Designing an antibody Fv against a BrnT family toxin

Our target was a BrnT family toxin from Pseudomonadota: MRVHFDPAKNERNVRNRGLSFELAAEFDFETALVYVDERRDYGETRYVALGLLDGRLHVLCFTEASDGIRVISFRKANSREVSRYAKVESSR

We began with this antibody Fv: VH: QVQLVESGGGVVRPGRSLRLSCAASGFTFSDYAMNWVRQAPGKGLEWVAYISHDGSMKYYRDSVKGRFTISRDDSKNTLYLQMNSLRTEDTAVYYCARALPEEEEDYLIILALDVWGLGTTVTVSS VL: DIVMTQSPLSLSVTPGEPASISCRSSQSKLKLPVLFPVDWYLQKPGHSPQLLIYLIVDRASGVPDRFSGSGSGTEYTLKISRVEAEDVGVYYCMQTFEYPWTFGQGTKLEIK

The two are predicted to dock like this:
Amino acid sequence: MRVHFDPAKNERNVRNRGLSFELAAEFDFETALVYVDERRDYGETRYVALGLLDGRLHVLCFTEASDGIRVISFRKANSREVSRYAKVESSR
Amino acid sequence: QVQLVESGGGVVRPGRSLRLSCAASGFTFSDYAMNWVRQAPGKGLEWVAYISHDGSMKYYRDSVKGRFTISRDDSKNTLYLQMNSLRTEDTAVYYCARALPEEEEDYLIILALDVWGLGTTVTVSS
Amino acid sequence: DIVMTQSPLSLSVTPGEPASISCRSSQSKLKLPVLFPVDWYLQKPGHSPQLLIYLIVDRASGVPDRFSGSGSGTEYTLKISRVEAEDVGVYYCMQTFEYPWTFGQGTKLEIK
């Protein structure tokens, strides 16, 4: 799976959050909760994934690419998102 | 107190049109996304159409796309389904259903259908 | 389209005993092995459907805690810890991840 992104957006995310979009290649999709961002018509399907990176919950916003994904945003999960994910995990 | 009441069903021949209405009460209609779901006699549930709270997003199942139009009039607290070029396979009870409210800044829009109407029956037969 | 396949299609349960209904999803357009939003509905005889569980695990308002949901892999499960007479009806799962949104074919629950 390849990870695509806008280099300028990645540079800002590294600067502001210390989190490279390249790390989405290590994101645990297998245990992630994924839904569609239905807030507006982006002209494409945008997914939001709640999942683990190095044992810590993150939120990855992305679209499909033919050979992987294109990252739109990437951040650590907030407390509400952690609670939502934990409930799903404990039910497994 | 929260209530959805459908109307406008009936018996029609194939190729004709019907307009379903769903009157909402007991909540702020303009805050909620709305859906139509149908159930053919003796069959399961089938999602038909969705409209966002502000009307900016509309989605349809493929079998009705181009024939059905979902719309809303927030000043009348009413959801509509305009059904054109009706076919026998459109025969069903049609339910109006409300999606759960959006209360968070998250990307997540909760799409679960928490309030359903009683349904209105559409029969398309020769 | 995502097909949601329910199992069993029918079950008969002694009051007070547990019940379990599963819903297995087919492949989505997203080629990643992910969990996605699945809701559960009950349609009691002669009534409109009512929401039981949403987002895999969350109980709707007024739904007793004997109802619970879970998801693992492509399988989503509704459990009733102790079945009561009022639980009779047809249970449907629904996915709202990918258009068109689809329901499972239904599971009829009866009292023995």
């Amino acid at each position: 799976m390849r990870v695509h992104f806008d280099p300028a957006k990645n540079e800002r995310n590294v600067r502001n959050r210390g989190l490279s979009f390249e790390l989405a290649a290590e994101f645990d999709f297998e245990t992630a909760l994924v839904y569609v961002d239905e807030r507006r018509d982006y002209g494409e399907t945008r997914y939001v994934a709640l999942g683990l990176l190095d044992g810590r919950l993150h939120v990855l916003c992305f679209t499909e690419a033919s050979d992987g994904i294109r990252v739109i945003s990437f951040r650590k999960a907030n407390s509400r998102e952690v609670s939502r994910y934990a409930k799903v995990e404990s039910s497994r | 107190q929260v209530q959805l009441v459908e109307s406008g069903g009936g018996v029609v021949r194939p190729g004709r049109s019907l307009r379903l209405s769903c009157a909402a009460s007991g909540f702020t209609f303009s805050d909620y996304a709305m859906n139509w779901v149908r159930q053919a006699p003796g069959k399961g549930l089938e999602w038909v159409a969705y409209i966002s709270h502000d009307g900016s997003m509309k989605y349809y199942r493929d079998s009705v796309k181009g024939r059905f139009t979902i719309s809303r009039d927030d000043s009348k607290n009413t959801l509509y389904l305009q059904m054109n070029s009706l076919r026998t396979e459109d025969t069903a009870v049609y339910y109006c259903a409300r999606a759960l409210p959006e209360e968070e800044e998250d990307y997540l829009i909760i799409l679960a259908l928490d309030v359903w109407g009683l349904g209105t029956t559409v029969t398309v037969s020769s | 389209d995502i097909v949601m396949t329910q199992s069993p299609l029918s079950l008969s349960v002694t009051p007070g005993e547990p019940a379990s209904i599963s819903c297995r999803s087919s492949q989505s357009k997203l080629k990643l092995p992910v969990l996605f939003p699945v809701d559960w509905y009950l349609q009691k005889p002669g009534h409109s459907p009512q929401l039981l569980i949403y987002l895999i695990v969350d109980r709707a308002s007024g739904v007793p805690d004997r109802f619970s949901g879970s998801g693992s892999g492509t399988e989503y499960t509704l459990k009733i810890s102790r079945v009561e007479a009022e639980d009779v009806g047809v249970y449907y799962c629904m996915q709202t991840f990918e258009y068109p949104w689809t329901f499972g074919q239904g599971t009829k629950l009866e009292i023995k």

The site centred on the target strand from L33 to V36. VL formed backbone hydrogen bonds with target A32 and V34 and covered the aromatic residues F29, Y47 and F62. VH reached the target's charged loop at E38 to D41 and the helix carrying R80 and R84. Binder residues are labelled VH or VL, and numbering runs sequentially along each chain. Nothing was measured in an assay: all structures and effects on binding are model predictions.

1. We start with VL P33E/F97L. The proline had rested against target E30, and the phenylalanine, in CDR-L3, had covered target V34, Y35, V36 and Y47. Computed binding went down. The leucine reached only target V34, while the new glutamate sat near the like charge of E30. Lost packing and repulsion were both plausible causes, and the starting design remained the current lead.

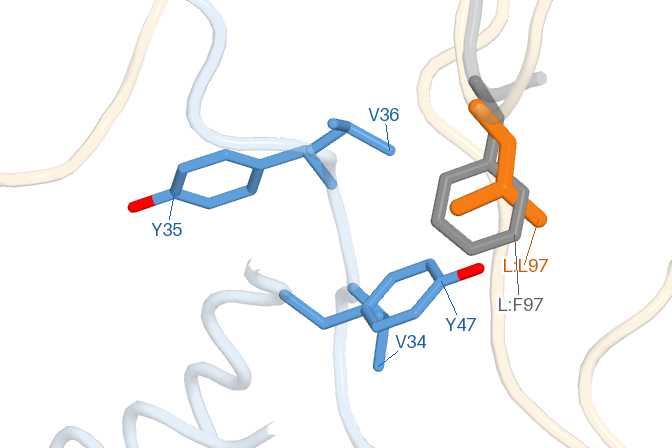
VL F97L is shown with target V34, Y35, V36 and Y47, the old side chain in gray, the new in orange and target residues in blue. Only one of the repeated predictions is pictured each time, with dashes for its possible hydrogen bonds; the text goes by what most predictions agree on, which may be fewer bonds.

2. Next came VL L35F/D58N/E98Q. The leucine had touched target L33 and R92, the aspartate had formed a salt bridge with K87, and the glutamate had no steady partner. Predicted binding was improved, and this became the current lead. VL F35 kept the backbone bonds to target A32 and V34 and added T31, VL Q98 met target V36, and VL N58 gave up the salt bridge. Extra packing or the removal of negative charge may have helped, but no single edit could be credited.

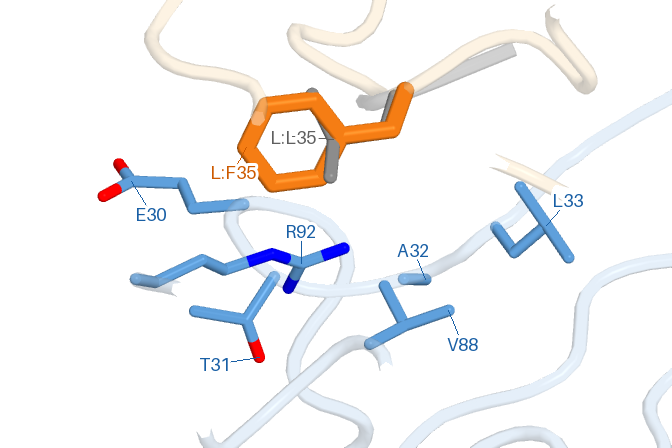
VL L35F is shown with target E30, T31, A32, L33, V88 and R92.

3. VL K31P/L32I altered CDR-L1, where the lysine's backbone had bonded to target E64 and the leucine had lain against F29 and F62. The modelled interface deteriorated. The proline made no steady contact, and the isoleucine kept only target F29. Proline lacks a backbone NH and restricts the chain, so it may have distorted this loop.

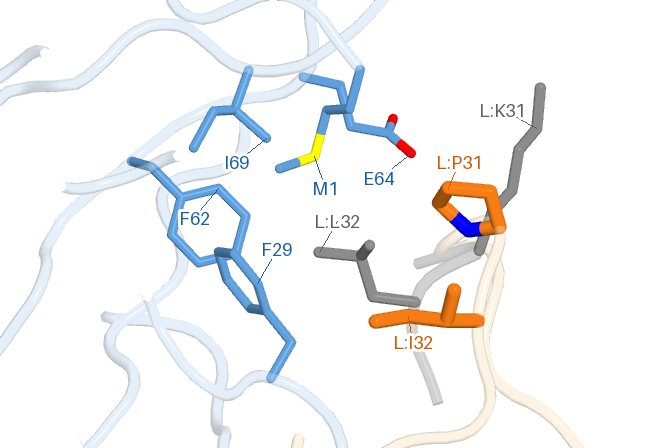
VL K31P/L32I is shown with target M1, F29, F62, E64 and I69.

4. VL K31P/L32I/Y99R repeated that pair and also replaced a tyrosine that had contacted target E38. Again, predicted binding was reduced relative to the current lead. The arginine formed a salt bridge with target E38, but the same CDR-L1 contacts disappeared, and the new charge pair apparently could not compensate.

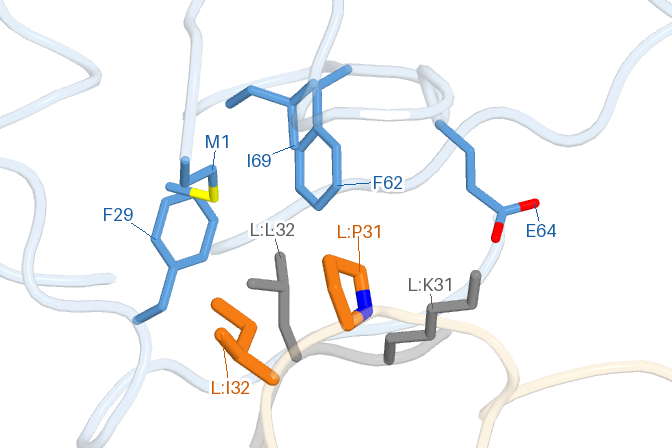
VL K31P/L32I in this candidate is shown with target M1, F29, F62, E64 and I69.

5. Now consider VH P101F/E102Y, in CDR-H3. The proline had no steady target contact, and the glutamate had only grazed target R39. Computed binding went up sharply, and both edits joined the current lead. VH Y102 lay against target R84, and VH E104 gained a hydrogen bond to target N78 and a salt bridge with R80, despite approaching E81. VH F101 found no steady partner. The pair probably helped by reseating the loop against the helix, although their shares were not separated.

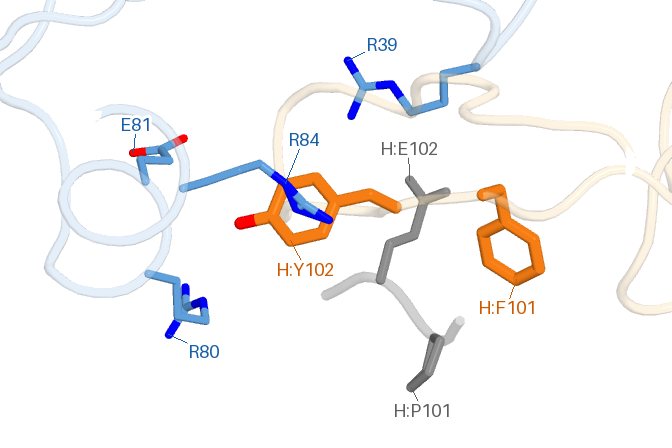
VH P101F/E102Y is shown with target R39, R80, E81 and R84.

6. VH E104Q/Y107Q replaced the glutamate that had held target N78 and R80, and a tyrosine that had touched D37 and V48 and hydrogen-bonded to E81. The pair was predicted to be deleterious. Both glutamines retained packing, but those polar bonds vanished. Neutral amides seemingly could not stand in for the charge and the long-reaching hydroxyl.

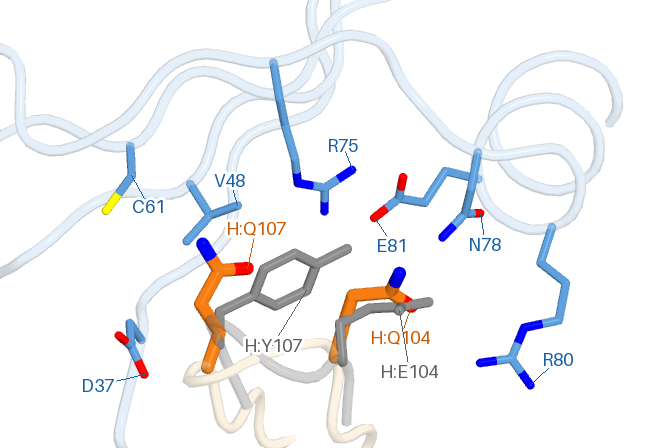
VH E104Q/Y107Q is shown with target D37, V48, C61, R75, N78, R80 and E81.

7. This candidate combined VH D106S with VL L32G/F36M. The aspartate had paired with target R75 and bonded through its backbone to R39; the leucine had touched target F29 and F62, and the phenylalanine had brushed L33 and V34. Predicted binding was greatly reduced. The binder could not be placed reliably, so its new contacts were unknown. Removing a salt bridge and a hydrophobic side chain together may have loosened both loops.

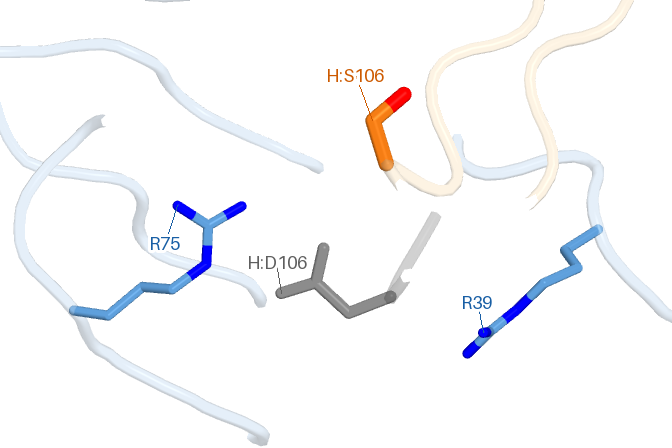
VH D106S is shown with target R39 and R75, the variant laid onto the earlier design's pose.

8. VH L108D came with VL K29R. The leucine had packed against target E38 and R39, with backbone bonds to D37 and E38, while the lysine had skimmed target T45, Y47 and E64. Computed binding went down steeply. The aspartate kept only target R39, and the arginine just grazed E64. A carboxylate beside two acidic target residues was the likelier problem.

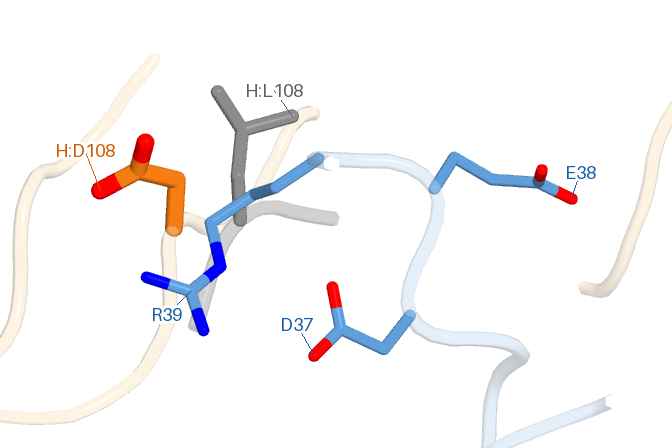
VH L108D is shown with target D37, E38 and R39.

9. In VH M57V/D106Y, the CDR-H2 methionine had spanned target R40 and D41, and the aspartate had paired with R75. The modelled interface deteriorated badly. The valine reached only target R40, the tyrosine lay against N78 and R80, and VH E104 lost its bond to target N78. The bulky, uncharged ring may have disrupted the polar network, though the shorter valine could also have contributed.

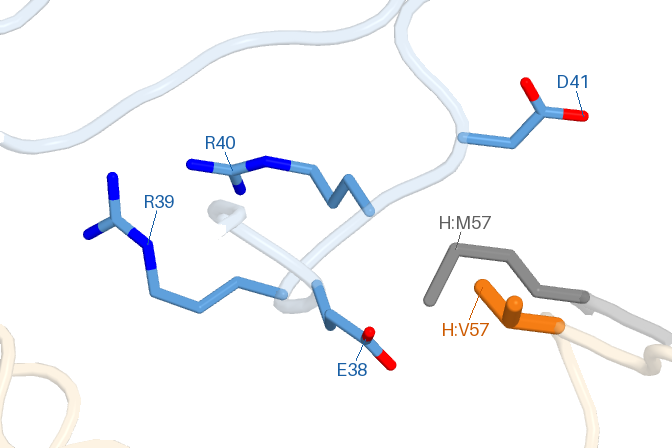
VH M57V is shown with target E38, R39, R40 and D41.

10. We turn to VH Y50L/Y107D/L108Y. The first tyrosine had brushed target E38, the second had engaged D37, V48 and E81, and the leucine had run along D37 to R39. These edits were expected to reduce affinity. The pose shifted: VH Y108 spread over target residues including L33, Y35 and L50, VH D107 paired with target R80 but neared E81, and VH L50 had no steady contact. VH M57 and Y102 lost their former partners, which perhaps outweighed the new packing.

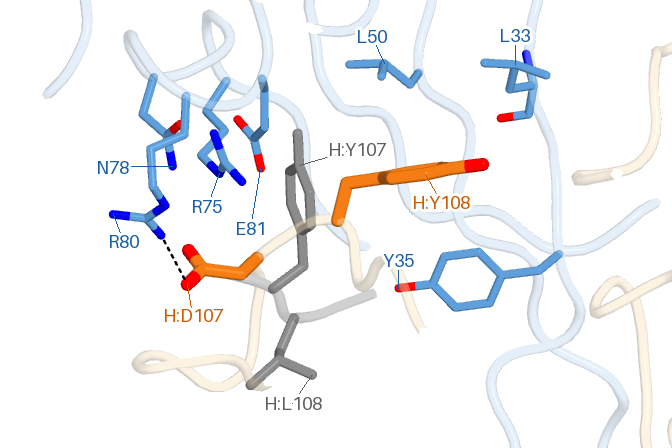
VH Y107D/L108Y is shown with target L33, Y35, L50, R75, N78, R80 and E81, the old binder laid onto the new pose.

11. VH M57W/I109L was paired with VL I56M. In that order, the old residues had touched target R40 and D41, Y35, and, faintly, L33 and V88. Predicted binding was reduced. VH L109 kept target Y35 and VL M56 still brushed target L33, but the tryptophan merely skimmed E38 and R39. VH L108 also lost its backbone bonds, suggesting that the large ring fitted poorly beside this target loop.

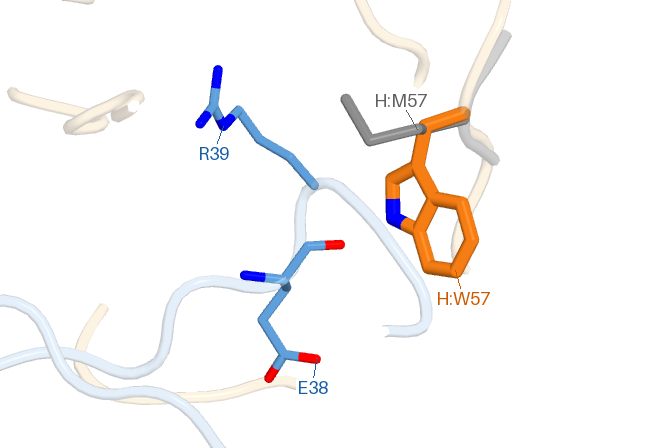
VH M57W is shown with target E38 and R39, the old binder laid onto the new pose.

12. VH M57R and VL Y99K replaced the methionine on target R40 and D41 and the tyrosine hydrogen-bonded to E38. The combination was predicted to be roughly neutral. The arginine preserved the packing and bonded to the backbone of target E38, while the lysine formed a salt bridge with that residue. Long, flexible side chains apparently made an even trade.

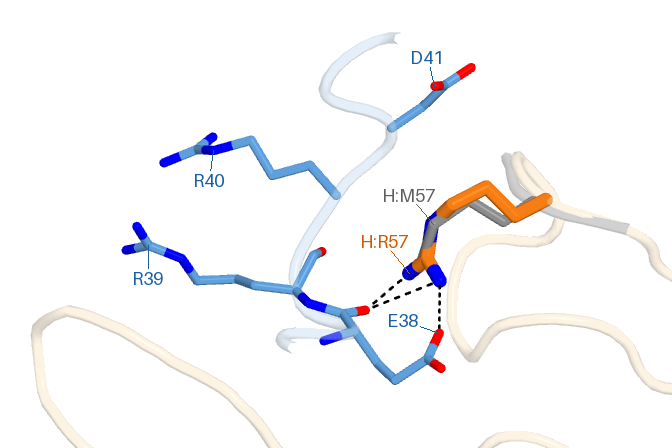
VH M57R is shown with target E38, R39, R40 and D41.

13. Next was VH D106E/L108D with VL L32F. The VH residues had held target R75 and D37 to R39, and the VL leucine had touched target F29 and F62. Computed binding fell a long way. The phenylalanine added target M1 and I69, but VH E106 scarcely reached target R39 and R75, and VH D108 sat near the like charge of target E81. Disruption of CDR-H3 probably dominated.

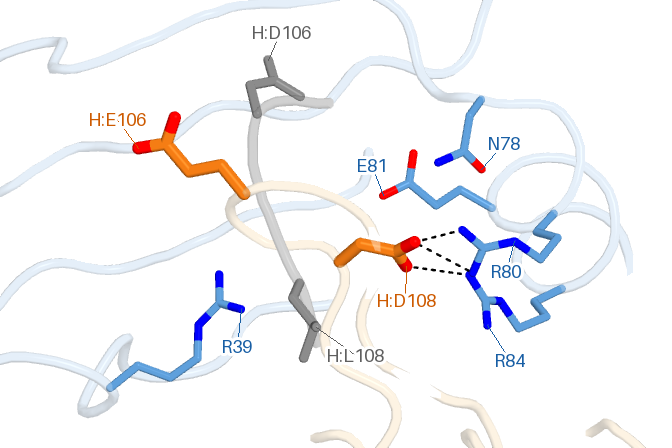
VH D106E/L108D is shown with target R39, N78, R80, E81 and R84, the old binder laid onto the new pose.

14. VL L32I/Y99R revisited the leucine on target F29 and F62 and the tyrosine on E38. Predicted binding was essentially unchanged. The isoleucine exchanged target F62 for M1, and the arginine paired with E38. That pointed to VL K31P as the liability in candidates 3 and 4, although the current lead had changed since then.

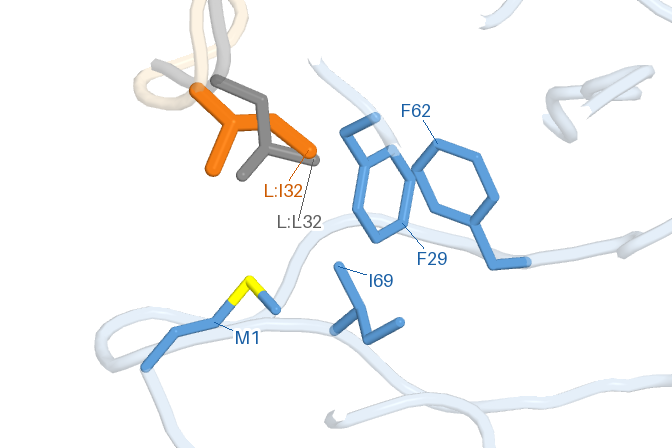
VL L32I is shown with target M1, F29, F62 and I69.

15. In VL F35Q/Y99R, the phenylalanine had lain against target L33, V88 and R92 with a backbone bond to V34, and the tyrosine had bonded to E38. Computed binding held about level. The glutamine made backbone bonds to target A32 and V34 and a hydrogen bond to R92; the arginine again paired with E38. Backbone pairing thus seemed more important than an aromatic ring at VL 35.

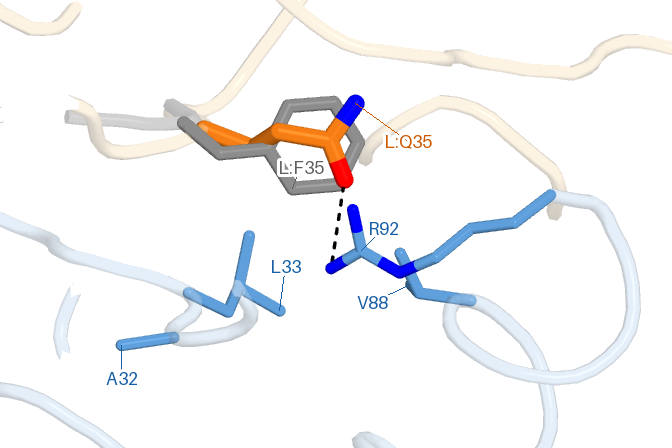
VL F35Q is shown with target A32, L33, V88 and R92.

16. VL V34M/F97I/Y99N changed a valine touching the target's own V34, the phenylalanine over target V34 to V36 and Y47, and the tyrosine on E38. The modelled interface was about as good as before. The methionine kept its contact, the isoleucine lost only target V36, and the asparagine had no steady partner. Retained packing, with VH Y59 now bonding to target E38, may have been enough.

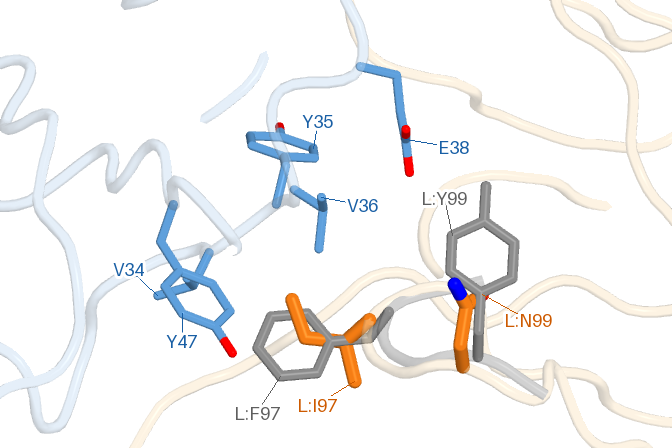
VL F97I/Y99N is shown with target V34, Y35, V36, E38 and Y47.

17. VL L30R/V57E replaced a leucine lying on target Y47, F62 and E64 and a CDR-L2 valine on K87 and V88. The pair was predicted to be strongly deleterious. The arginine kept only target E64, while the glutamate touched K87, V88 and S91 without forming a salt bridge. Charged groups probably suited these partly hydrophobic surfaces poorly.

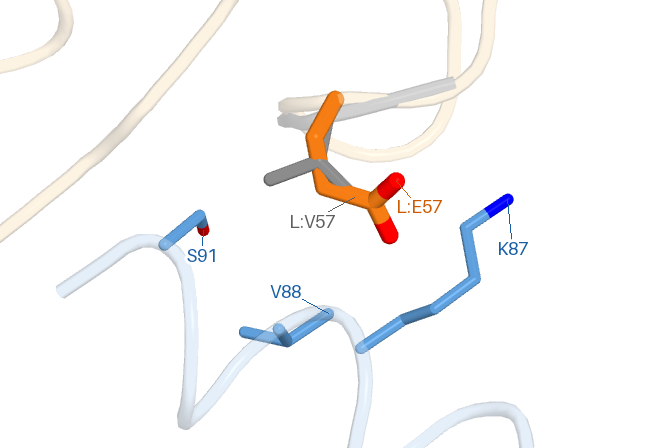
VL V57E is shown with target K87, V88 and S91.

The best design overall was candidate 5, carrying VH P101F/E102Y and VL L35F/D58N/E98Q. Its interface was confidently modelled, and its predicted binding was greatly improved over the start.

Here is its sequence: VH: QVQLVESGGGVVRPGRSLRLSCAASGFTFSDYAMNWVRQAPGKGLEWVAYISHDGSMKYYRDSVKGRFTISRDDSKNTLYLQMNSLRTEDTAVYYCARALFYEEEDYLIILALDVWGLGTTVTVSS VL: DIVMTQSPLSLSVTPGEPASISCRSSQSKLKLPVFFPVDWYLQKPGHSPQLLIYLIVNRASGVPDRFSGSGSGTEYTLKISRVEAEDVGVYYCMQTFQYPWTFGQGTKLEIK

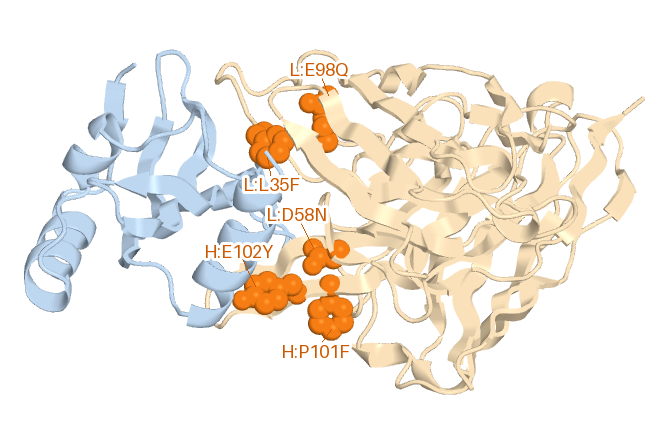
The whole final complex is shown with the target in pale blue, the binder in pale orange and side chains that differ from the start as orange spheres.

So what does this target want? In VL, the predictions favor hydrophobic side chains at 30, 32 and 97 over target F29, F62, Y47 and the V34 strand, backbone pairing at VL 35, and valine at VL 57 against the helix. In VH, they favor F101 and Y102 together, E104 facing target R80, D106 facing target R75, tyrosine at 107, and leucine at 108 with its backbone bonded to target D37 and E38. VH 57 suits a long, flexible side chain, while VL 35 and 99 tolerate variety.

The predictions argue against aspartate at VH 108, replacing VH D106, proline at VL 31, and charges on the hydrophobic contacts. Because the edits came in groups, these preferences for individual positions remain inferences.